Researcher: The target is a DinB-like domain-containing protein from Bacteroidota: MNKNEIITNLNTEHSAFWDTAIHLPNVNLSINGKWSVTQNVEHINIALSRVNNYLALPKSTIKSNFGLSERASTSNETVIKMFKNALKNGAKAMGLFIPELDLNANIDVLVNQGKGLLEELISNLQNWSEEEFEIYNCPHPVLGKFTVREILYFTIYHVQHHNETIKKMM

The starting antibody Fv is: VH: QVQLVQSGAEVKKPGSSVKVSCKTSGGNIDKIWINWVRQAPGQGPEWMGRVYLSHGFKNYAQKFQGRITITADKSTSTAYMELSSLTSEDTAIYYCARQDQVNGDGAFDYWGQGTLVTVSS VL: QSVLTQPPSASGTPGQRVTISCSGSSSNTGVHLINWYQHLPGTAPKLLMSSDGKRSSGVPARFSGSKSGTSASLAISGLRSEDEADYYCASRDFFSLTAVFGGGTKLTVL

Co-folded model of the target and the binder:
């Protein structure tokens, strides 16, 4: 996918997720240690915020800390397979990606925060060329070094995955 | 010119809560964080958490999770920090500090004047 | 307790160069952005230097920052009596979005 296609898919898939979340009942209910609807939304917000932190770094800082990619980006389908394989092998959200349980969380507030974070992400992408998506490494805490394009593929699928998770709560 | 103006000093009893305000002016509020940092006597500064002023997304230091609430009111360009279950160890000067998300380096470029919170019986 | 280590004090005479070190307690200092702050007691802290070595507005050119491996340093050349203050380094953990401060260095100008 090129930059415009990535932006379109980011908007489509997050909007679908938020639309699902605001129409579910009992959004703060957590059963058998599984995350509630509001915890799933907060987890996506945490993930978006971390992508924004990376995209805002000076390119020279990225190069010195993470290096340049020596390969082309893999396909969107390959990134999805890597994530599914990690889940099969017991990968779970780590540390600061784990949302807090809050029985009084307001779903509309959390969704509004998510919308702002995605708007920021898309704004940050205006400072990134198609070529730069292939050049710079972005570390993923579970999946290893990705290109920026691959991190964006992951970000699109990650919200789809959590949308399917909360749909099972209907 | 960017300014951060905090609410006045407070004296609190153990077990109570405090809410400190931080009003920002003289800048674009759309892409900024307000951070909260405290400094107890004889100690270095300690980061507590932050809030994105425009939409209220926040994250907290682990130490304060469960006792801290940070909020934003975009219409007044004001952030709030509330700390509950106070003890004498919470006696400190509490600062708010501005972070421009666009810069990307995480620097706190402007600070409030500080709010002294004294917790005593 | 601070995870960034600074010497508790430093000193120099007017006109000298002084260097204040800052180091992380973990191997993750290479993914952290180090900023420097000057603090005069009774006032708000002031940003001196961002992690890219950029001085904040109004900071004299005699202040400079550098990073080498897991360490960062603030250098003050042409030391002046007005430079007597507490100096803090701070870093952002790239993944956690948290910020941490060093314990501070009290600079005395003799």
């Amino acid at each position: 996918m090129n930059k415009n296609e990535i932006i379109t898919n980011l908007n489509t898939e997050h909007s679908a997720f938020w639309d699902t979340a605001i129409h579910l009942p009992n959004v703060n209910l957590s059963i058998n240690g599984k995350w509630s609807v509001t915890q799933n939304v907060e987890h996506i917000n945490i993930a978006l915020s971390r992508v924004n932190n990376y995209l805002a770094l000076p390119k020279s800082t990225i190069k010195s800390n993470f290096g340049l990619s020596e390969r082309a980006s893999t396909s969107n389908e390959t990134v999805i397979k890597m994530f599914k394989n990690a889940l099969k092998n017991g990968a779970k959200a780590m540390g600061l990606f784990i949302p807090e349980l809050d029985l009084n969380a307001n779903i509309d507030v959390l969704v509004n925060q998510g919308k702002g974070l995605l708007e920021e992400l898309i704004s940050n992408l205006q400072n990134w060329s198609e070529e730069e998506f292939e050049i710079y490494n972005c570390p993923h805490p579970v999946l290893g070094k990705f290109t920026v394009r691959e991190i964006l593929y992951f970000t699109i699928y990650h919200v789809q995955h959590h949308n399917e998770t909360i749909k099972k709560m209907m | 010119q960017v300014q951060l103006v905090q609410s006045g000093a407070e004296v609190k009893k153990p077990g109570s809560s405090v809410k400190v305000s931080c009003k920002t002016s003289g800048g674009n509020i759309d892409k900024i964080w307000i951070n909260w940092v405290r400094q107890a006597p004889g100690q270095g500064p300690e980061w507590m958490g932050r809030v994105y002023l425009s939409h209220g997304f926040k994250n907290y230091a682990q130490k304060f999770q469960g006792r801290i609430t940070i909020t934003a009111d975009k219409s007044t360009s004001t952030a709030y920090m509330e700390l509950s279950s106070l003890t004498s160890e919470d006696t400190a000067i509490y600062y708010c500090a501005r972070q421009d998300q666009v810069n990307g380096d995480g620097a706190f470029d402007y600070w409030g004047q500080g709010t002294l919170v004294t917790v005593s019986s | 307790q601070s995870v960034l280590t600074q010497p508790p004090s430093a000193s120099g005479t007017p006109g000298q160069r002084v260097t204040i070190s800052c180091s992380g307690s973990s191997s993750n200092t290479g993914v952290h952005l180090i900023n420097w702050y000057q603090h005069l007691p009774g006032t708000a802290p002031k940003l001196l230097m961002s992690s890219d070595g950029k001085r904040s507005s109004g900071v004299p050119a005699r202040f400079s920052g550098s990073k080498s491996g897991t360490s960062a340093s603030l250098a003050i050349s042409g030391l002046r009596s007005e430079d007597e203050a507490d100096y803090y380094c701070a870093s952002r953990d790239f993944f956690s979005l948290t910020a941490v401060f060093g314990g501070g260095t009290k600079l005395t100008v003799l």

How does it sit?

Modeller: All structures and binding outcomes here are computed, not measured. Numbering runs sequentially along each chain; residues marked heavy or light are the antibody's, and the rest are the target's. The Fv lies mainly across helices, with heavy CDR-H2 against Gln113 and Leu117, and light CDR-L3 reaching from Asn53 and Phe66 to the Pro139 loop.

Researcher: The first candidate is heavy G104V + light G30H + light F95D. The glycines graze Ala56/Leu57 and Asn65 respectively, and light Phe95 rests on Pro139. What is the predicted binding consequence?

Modeller: Decline, a steep one, with no reliable pose. Putting charge against proline may be costly, though any of the changes could be responsible.

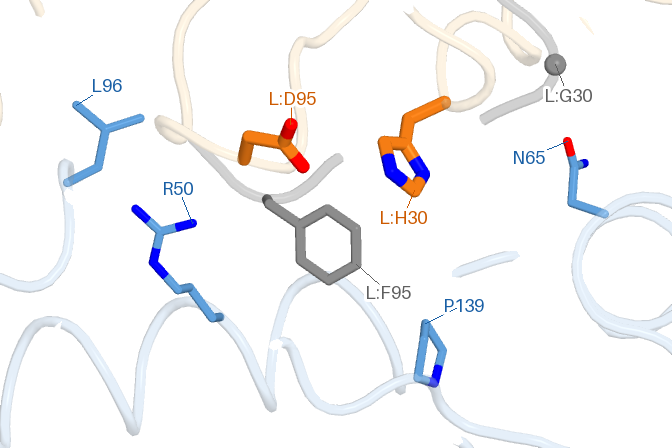
Light F95D and G30H overlaid on the earlier pose near target Pro139 and Asn65, with old side chains gray, new ones orange and target residues blue. Dashes in these pictures mark polar contacts in a single prediction; only those that persist from model to model count as bonds in the text.

Researcher: Evaluate heavy Y52T + F57P + G104Y. Heavy Tyr52 skims Glu120, heavy Phe57 covers Asn45, Ile46, Ser49, Gln113 and Leu117, and heavy Gly104 grazes Ala56/Leu57. Better, worse or equivalent predicted binder?

Modeller: Much worse, without a dependable placement. Proline probably cannot replace that broad aromatic surface, and may bend CDR-H2.

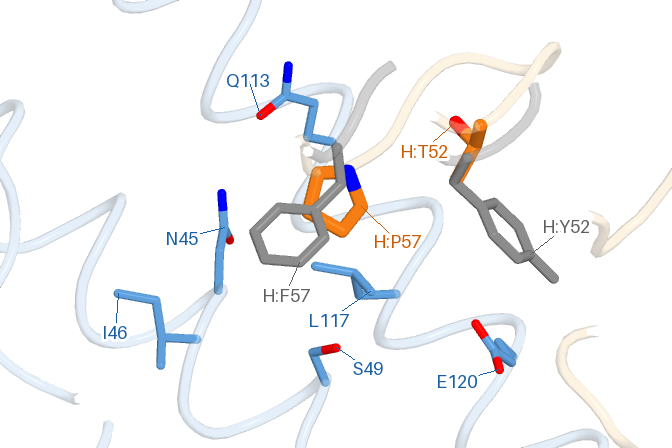
Heavy F57P and Y52T overlaid on the earlier pose, near target Ile46, Leu117 and Glu120.

Researcher: Heavy Tyr52 skims Glu120, heavy His55 lies against Gln113, Gly116 and Leu117, and heavy Gly56 has a backbone hydrogen bond to Gln113. With heavy Y52K + H55S + G56Y, do we lose predicted affinity?

Modeller: Yes, it falls sharply, and the pose is uncertain. Serine offers less surface, and the loop may need glycine's flexibility.

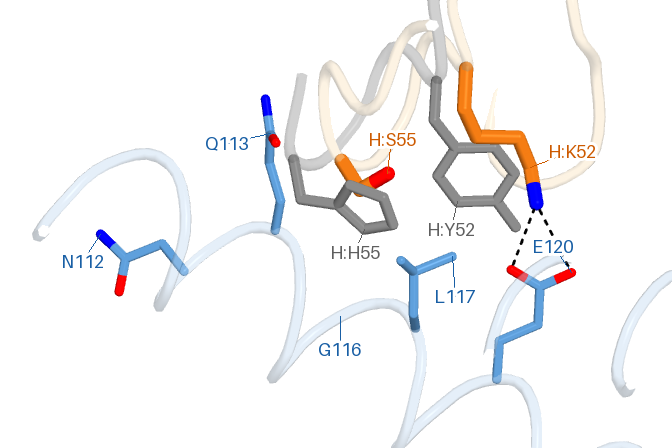
Heavy H55S and Y52K beside target Gln113, Leu117 and Glu120.

Researcher: Will heavy G104S + light L33V engage more strongly in the prediction? The glycine is just within reach of Ala56/Leu57; the leucine contacts Leu57 and Thr61.

Modeller: No, far less strongly, and no convincing complex emerges. Valine may be too short for that patch, but neither change is tested alone.

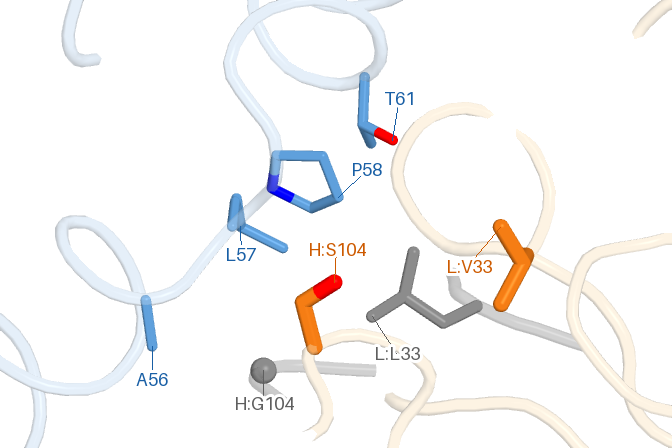
Heavy G104S and light L33V near target Leu57 and Thr61.

Researcher: Heavy Gly56 bonds to Gln113, light Ser96 meets Leu96, and light Leu97 lies on Ser49 and Arg50. True or false: heavy G56H + light S96R + light L97D changes predicted binding very little.

Modeller: False; it deteriorates badly, leaving no trustworthy pose. Aspartate might seem suited to Arg50, but losing nonpolar packing or the loop's glycine could outweigh that.

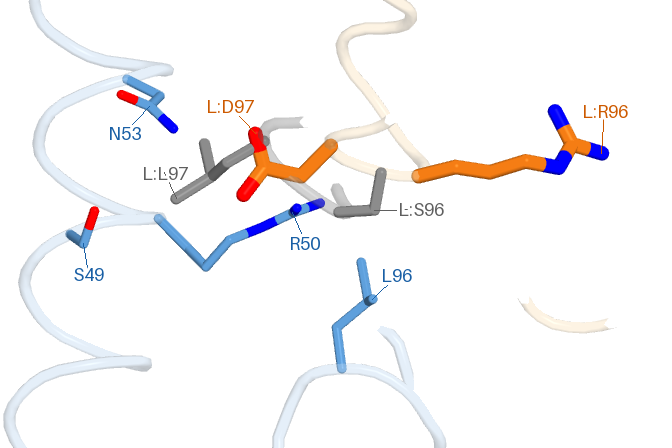
Light L97D and S96R beside target Ser49, Arg50 and Leu96.

Researcher: Is heavy R50Y + K58Q predicted to be deleterious? Heavy Arg50 only brushes Ser49, and heavy Lys58 has no consistent contact.

Modeller: Yes, severely, with no credible pose. Such sparse contacts don't explain why.

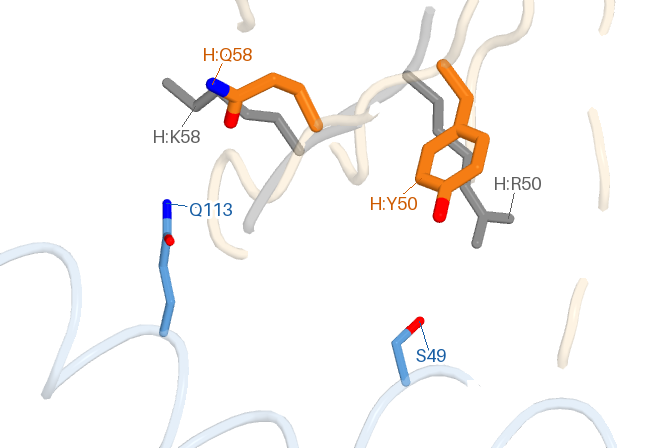
Heavy R50Y and K58Q with target Ser49 and Gln113.

Researcher: Take heavy G104D + light F94Y + light F95H. Heavy Gly104 grazes Ala56/Leu57, light Phe94 nestles among Asn53, Tyr54, Leu57 and Phe66, and light Phe95 meets Pro139. A verdict on the predicted effect?

Modeller: Decline, and a large one; the placement is unresolved. Each change adds polarity beside largely nonpolar surface, plausibly making burial costlier.

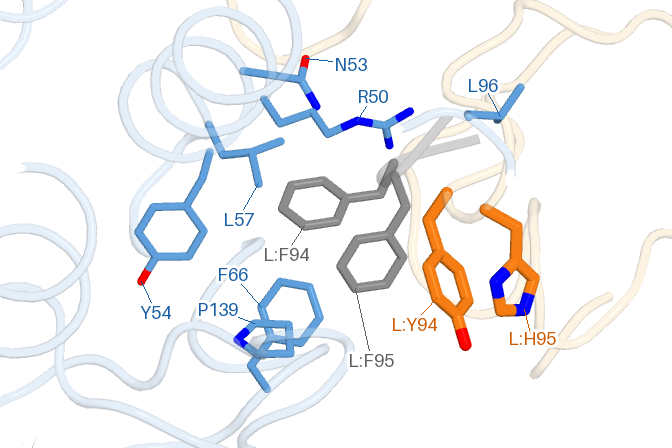
Light F94Y and F95H overlaid on the earlier pose, near target Tyr54, Phe66 and Pro139.

Researcher: How does light V31G + R92F + F94L rate in predicted binding? Light Val31 touches Phe66, light Arg92 brushes Asn53, and light Phe94 occupies the Tyr54/Leu57/Phe66 patch.

Modeller: A better binder, and the new incumbent. Light Phe92 packs against Asn53, light Leu94 keeps Asn53 and Phe66, and light Gly31 loses steady contact. Heavy Gln101 gains a hydrogen bond to Asn52's backbone, while heavy His55 stops packing on Gln113. Redistributing bulk may seat the loops better, though the credit can't be divided.

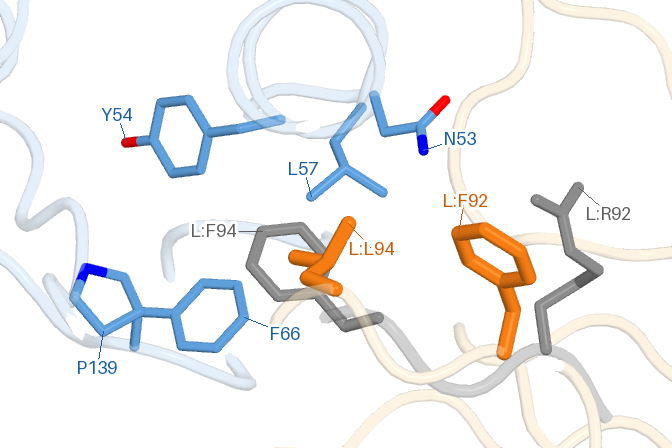
Light F94L and R92F beside target Asn53, Tyr54, Leu57 and Phe66.

Researcher: In this incumbent, heavy His55 contacts Gly116 and Leu117, light Phe95 contacts Arg50, Pro139 and Pro141, and light Ser96 meets Leu96. Does heavy H55Q + light F95Y + light S96N cost predicted affinity?

Modeller: Yes, a great deal. Heavy Gln55 gains a backbone hydrogen bond to Gln113 but leaves Leu117, light Tyr95 adds His140, and light Asn96 merely skirts Met94, Leu96 and Phe97. Looser nonpolar packing may contribute, but the contacts hardly explain so large a drop.

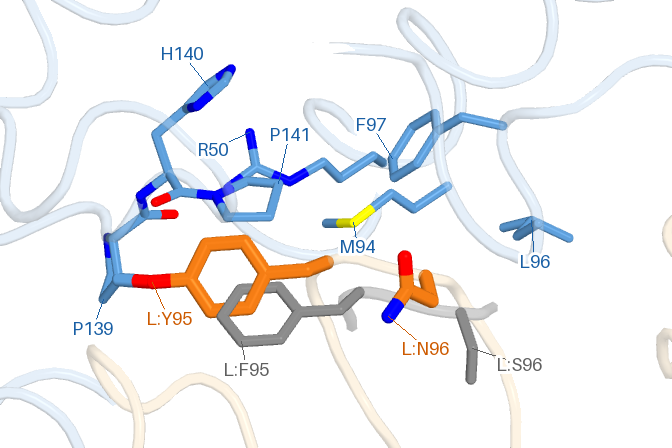
Light F95Y and S96N near target Leu96, Pro139 and His140.

Researcher: Heavy Trp33 lightly touches Ser49, heavy Gly104 skims Asn53, Ala56 and Leu57, and heavy Asp105 skims Leu57. Should we expect stronger engagement from heavy W33Y + G104S + D105A?

Modeller: Yes, it is predicted to be stronger and becomes the incumbent. Heavy Tyr33 hydrogen-bonds to Ser49, heavy Ser104 grazes Leu57/Pro58, and heavy Ala105 grazes Leu57/Thr61. Light Asp52 now meets Thr61, though the Asn52 bond goes. The new hydroxyl and the removal of charge beside Leu57 may both help. Serine at heavy 104 is evidently tolerable in this setting.

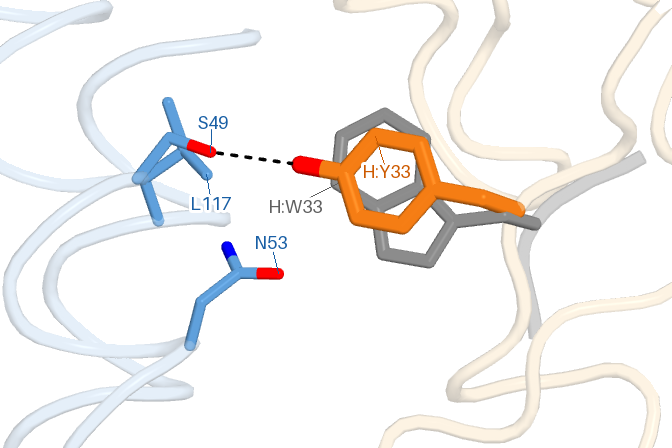
Heavy W33Y beside target Ser49, Asn53 and Leu117.

Researcher: Heavy Tyr52 now presses on and hydrogen-bonds to Glu120, and heavy Gln101 bonds to Asn53. True or false: heavy Y52W + Q101L leaves predicted binding much the same.

Modeller: False; it improves, so both changes carry forward. Heavy Trp52 spans Gly116, Leu117 and Glu120, and heavy Leu101 covers Asn53 and Ala56. Heavy Lys31 swaps its Ser123 bond for a Glu120 salt bridge, and heavy His55 trades Leu117 packing for a backbone bond to Gln113. Broader packing seems to repay the lost hydrogen bonds.

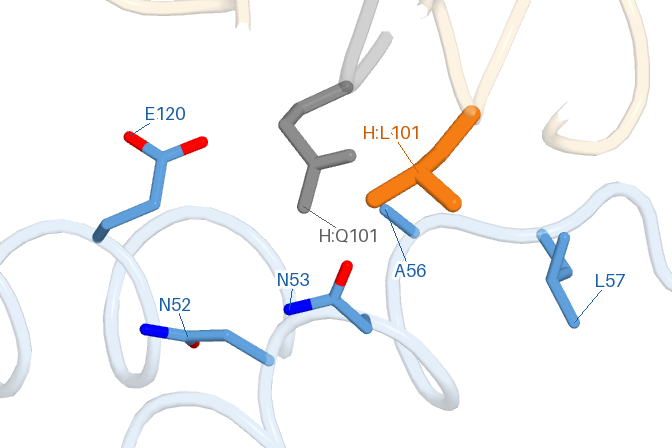
Heavy Q101L near target Asn53, Ala56 and Leu57.

Researcher: Is heavy W52Y + light L94F deleterious in the prediction? The tryptophan spans Gly116, Leu117 and Glu120; the leucine now touches Asn53, Tyr54, Leu57 and Phe66.

Modeller: Yes, deleterious. Light Phe94 reaches the same residues, while heavy Tyr52 regains its Glu120 bond but gives up Gly116 and Leu117. Heavy His55 loses Gln113, and light Asp52 loses a Thr61 bond. Reduced helix coverage is a plausible cause, although both reversions may matter.

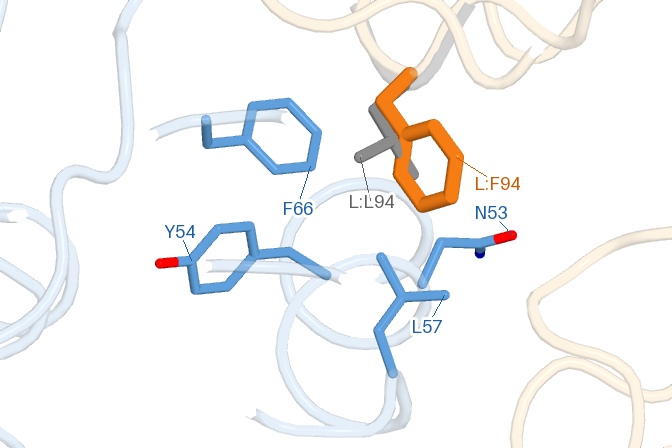
Light L94F among target Asn53, Tyr54, Leu57 and Phe66.

Researcher: Consider heavy F57L + light S51G. The phenylalanine bridges Asn45, Ile46, Ser49 and Leu117; the serine brushes Thr61, Ser64 and Asn65. The predicted consequence, briefly?

Modeller: Decline. Heavy Leu57 retains only Leu117, light Gly51 just brushes Asn65, and heavy Tyr33 loses its Ser49 bond. Leucine probably lacks the breadth to bridge both helices.

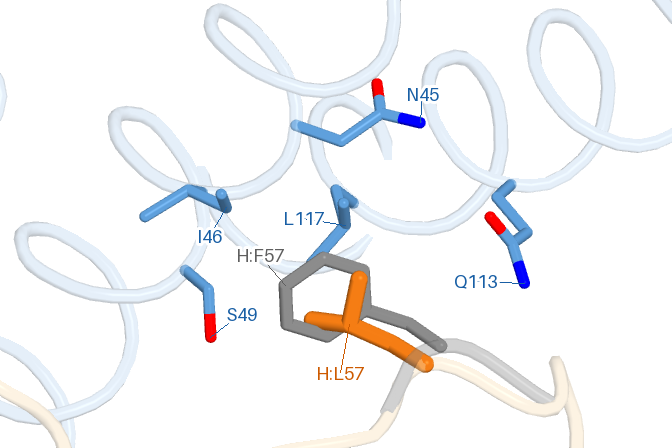
Heavy F57L near target Asn45, Ile46, Ser49 and Leu117.

Researcher: Evaluate predicted binding for heavy H55L + light F95I. The histidine contacts Gln113 and Gly116; the phenylalanine lies along Pro139, His140 and Pro141.

Modeller: About equivalent, so the incumbent stays. Heavy Leu55 keeps Gly116 and the backbone bond to Gln113. Light Ile95 keeps both prolines, exchanges His140 for Phe97, and adds a backbone bond to Arg50. Both sites appear to accept aliphatic side chains.

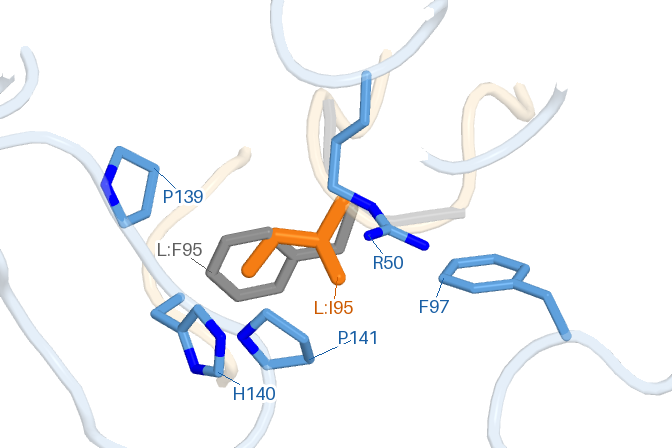
Light F95I beside target Arg50, Phe97, Pro139 and Pro141.

Researcher: Which design is best overall, and what does this target want?

Modeller: The best carries heavy W33Y + Y52W + Q101L + G104S + D105A and light V31G + R92F + F94L. It is predicted to bind far better than the start, with a confidently modelled interface: VH: QVQLVQSGAEVKKPGSSVKVSCKTSGGNIDKIYINWVRQAPGQGPEWMGRVWLSHGFKNYAQKFQGRITITADKSTSTAYMELSSLTSEDTAIYYCARQDLVNSAGAFDYWGQGTLVTVSS VL: QSVLTQPPSASGTPGQRVTISCSGSSSNTGGHLINWYQHLPGTAPKLLMSSDGKRSSGVPARFSGSKSGTSASLAISGLRSEDEADYYCASFDLFSLTAVFGGGTKLTVL

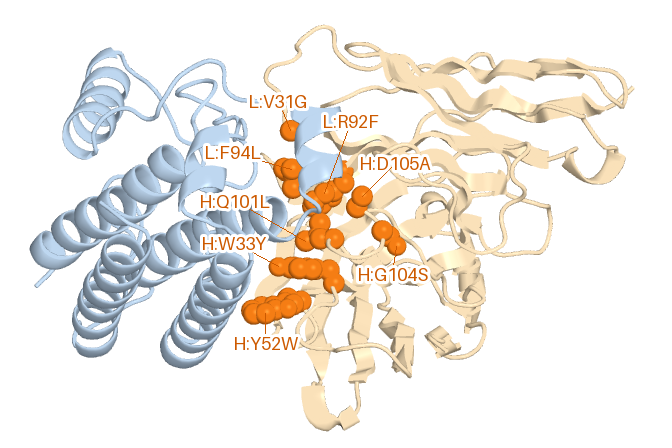
The whole final complex, with the target pale blue, the binder pale orange and side chains differing from the start as orange spheres.

Modeller: The predictions favor broad aromatics at heavy 52 and 57 around Leu117, leucine at heavy 101 against Asn53 and Ala56, and nonpolar side chains at light 33, 94, 95 and 97. Supporting polar contacts pair heavy Tyr33 with Ser49, heavy Lys31 with Glu120, heavy Arg50 with Asn53, and the heavy 55–56 backbone with Gln113. Heavy 104 and 105 appear best kept small and uncharged. Changes come in groups, so the cautions are inferences: avoid shrinking heavy Phe57 or light Leu33, replacing heavy Gly56 or heavy Arg50, and putting polar or charged side chains at light 95 and 97.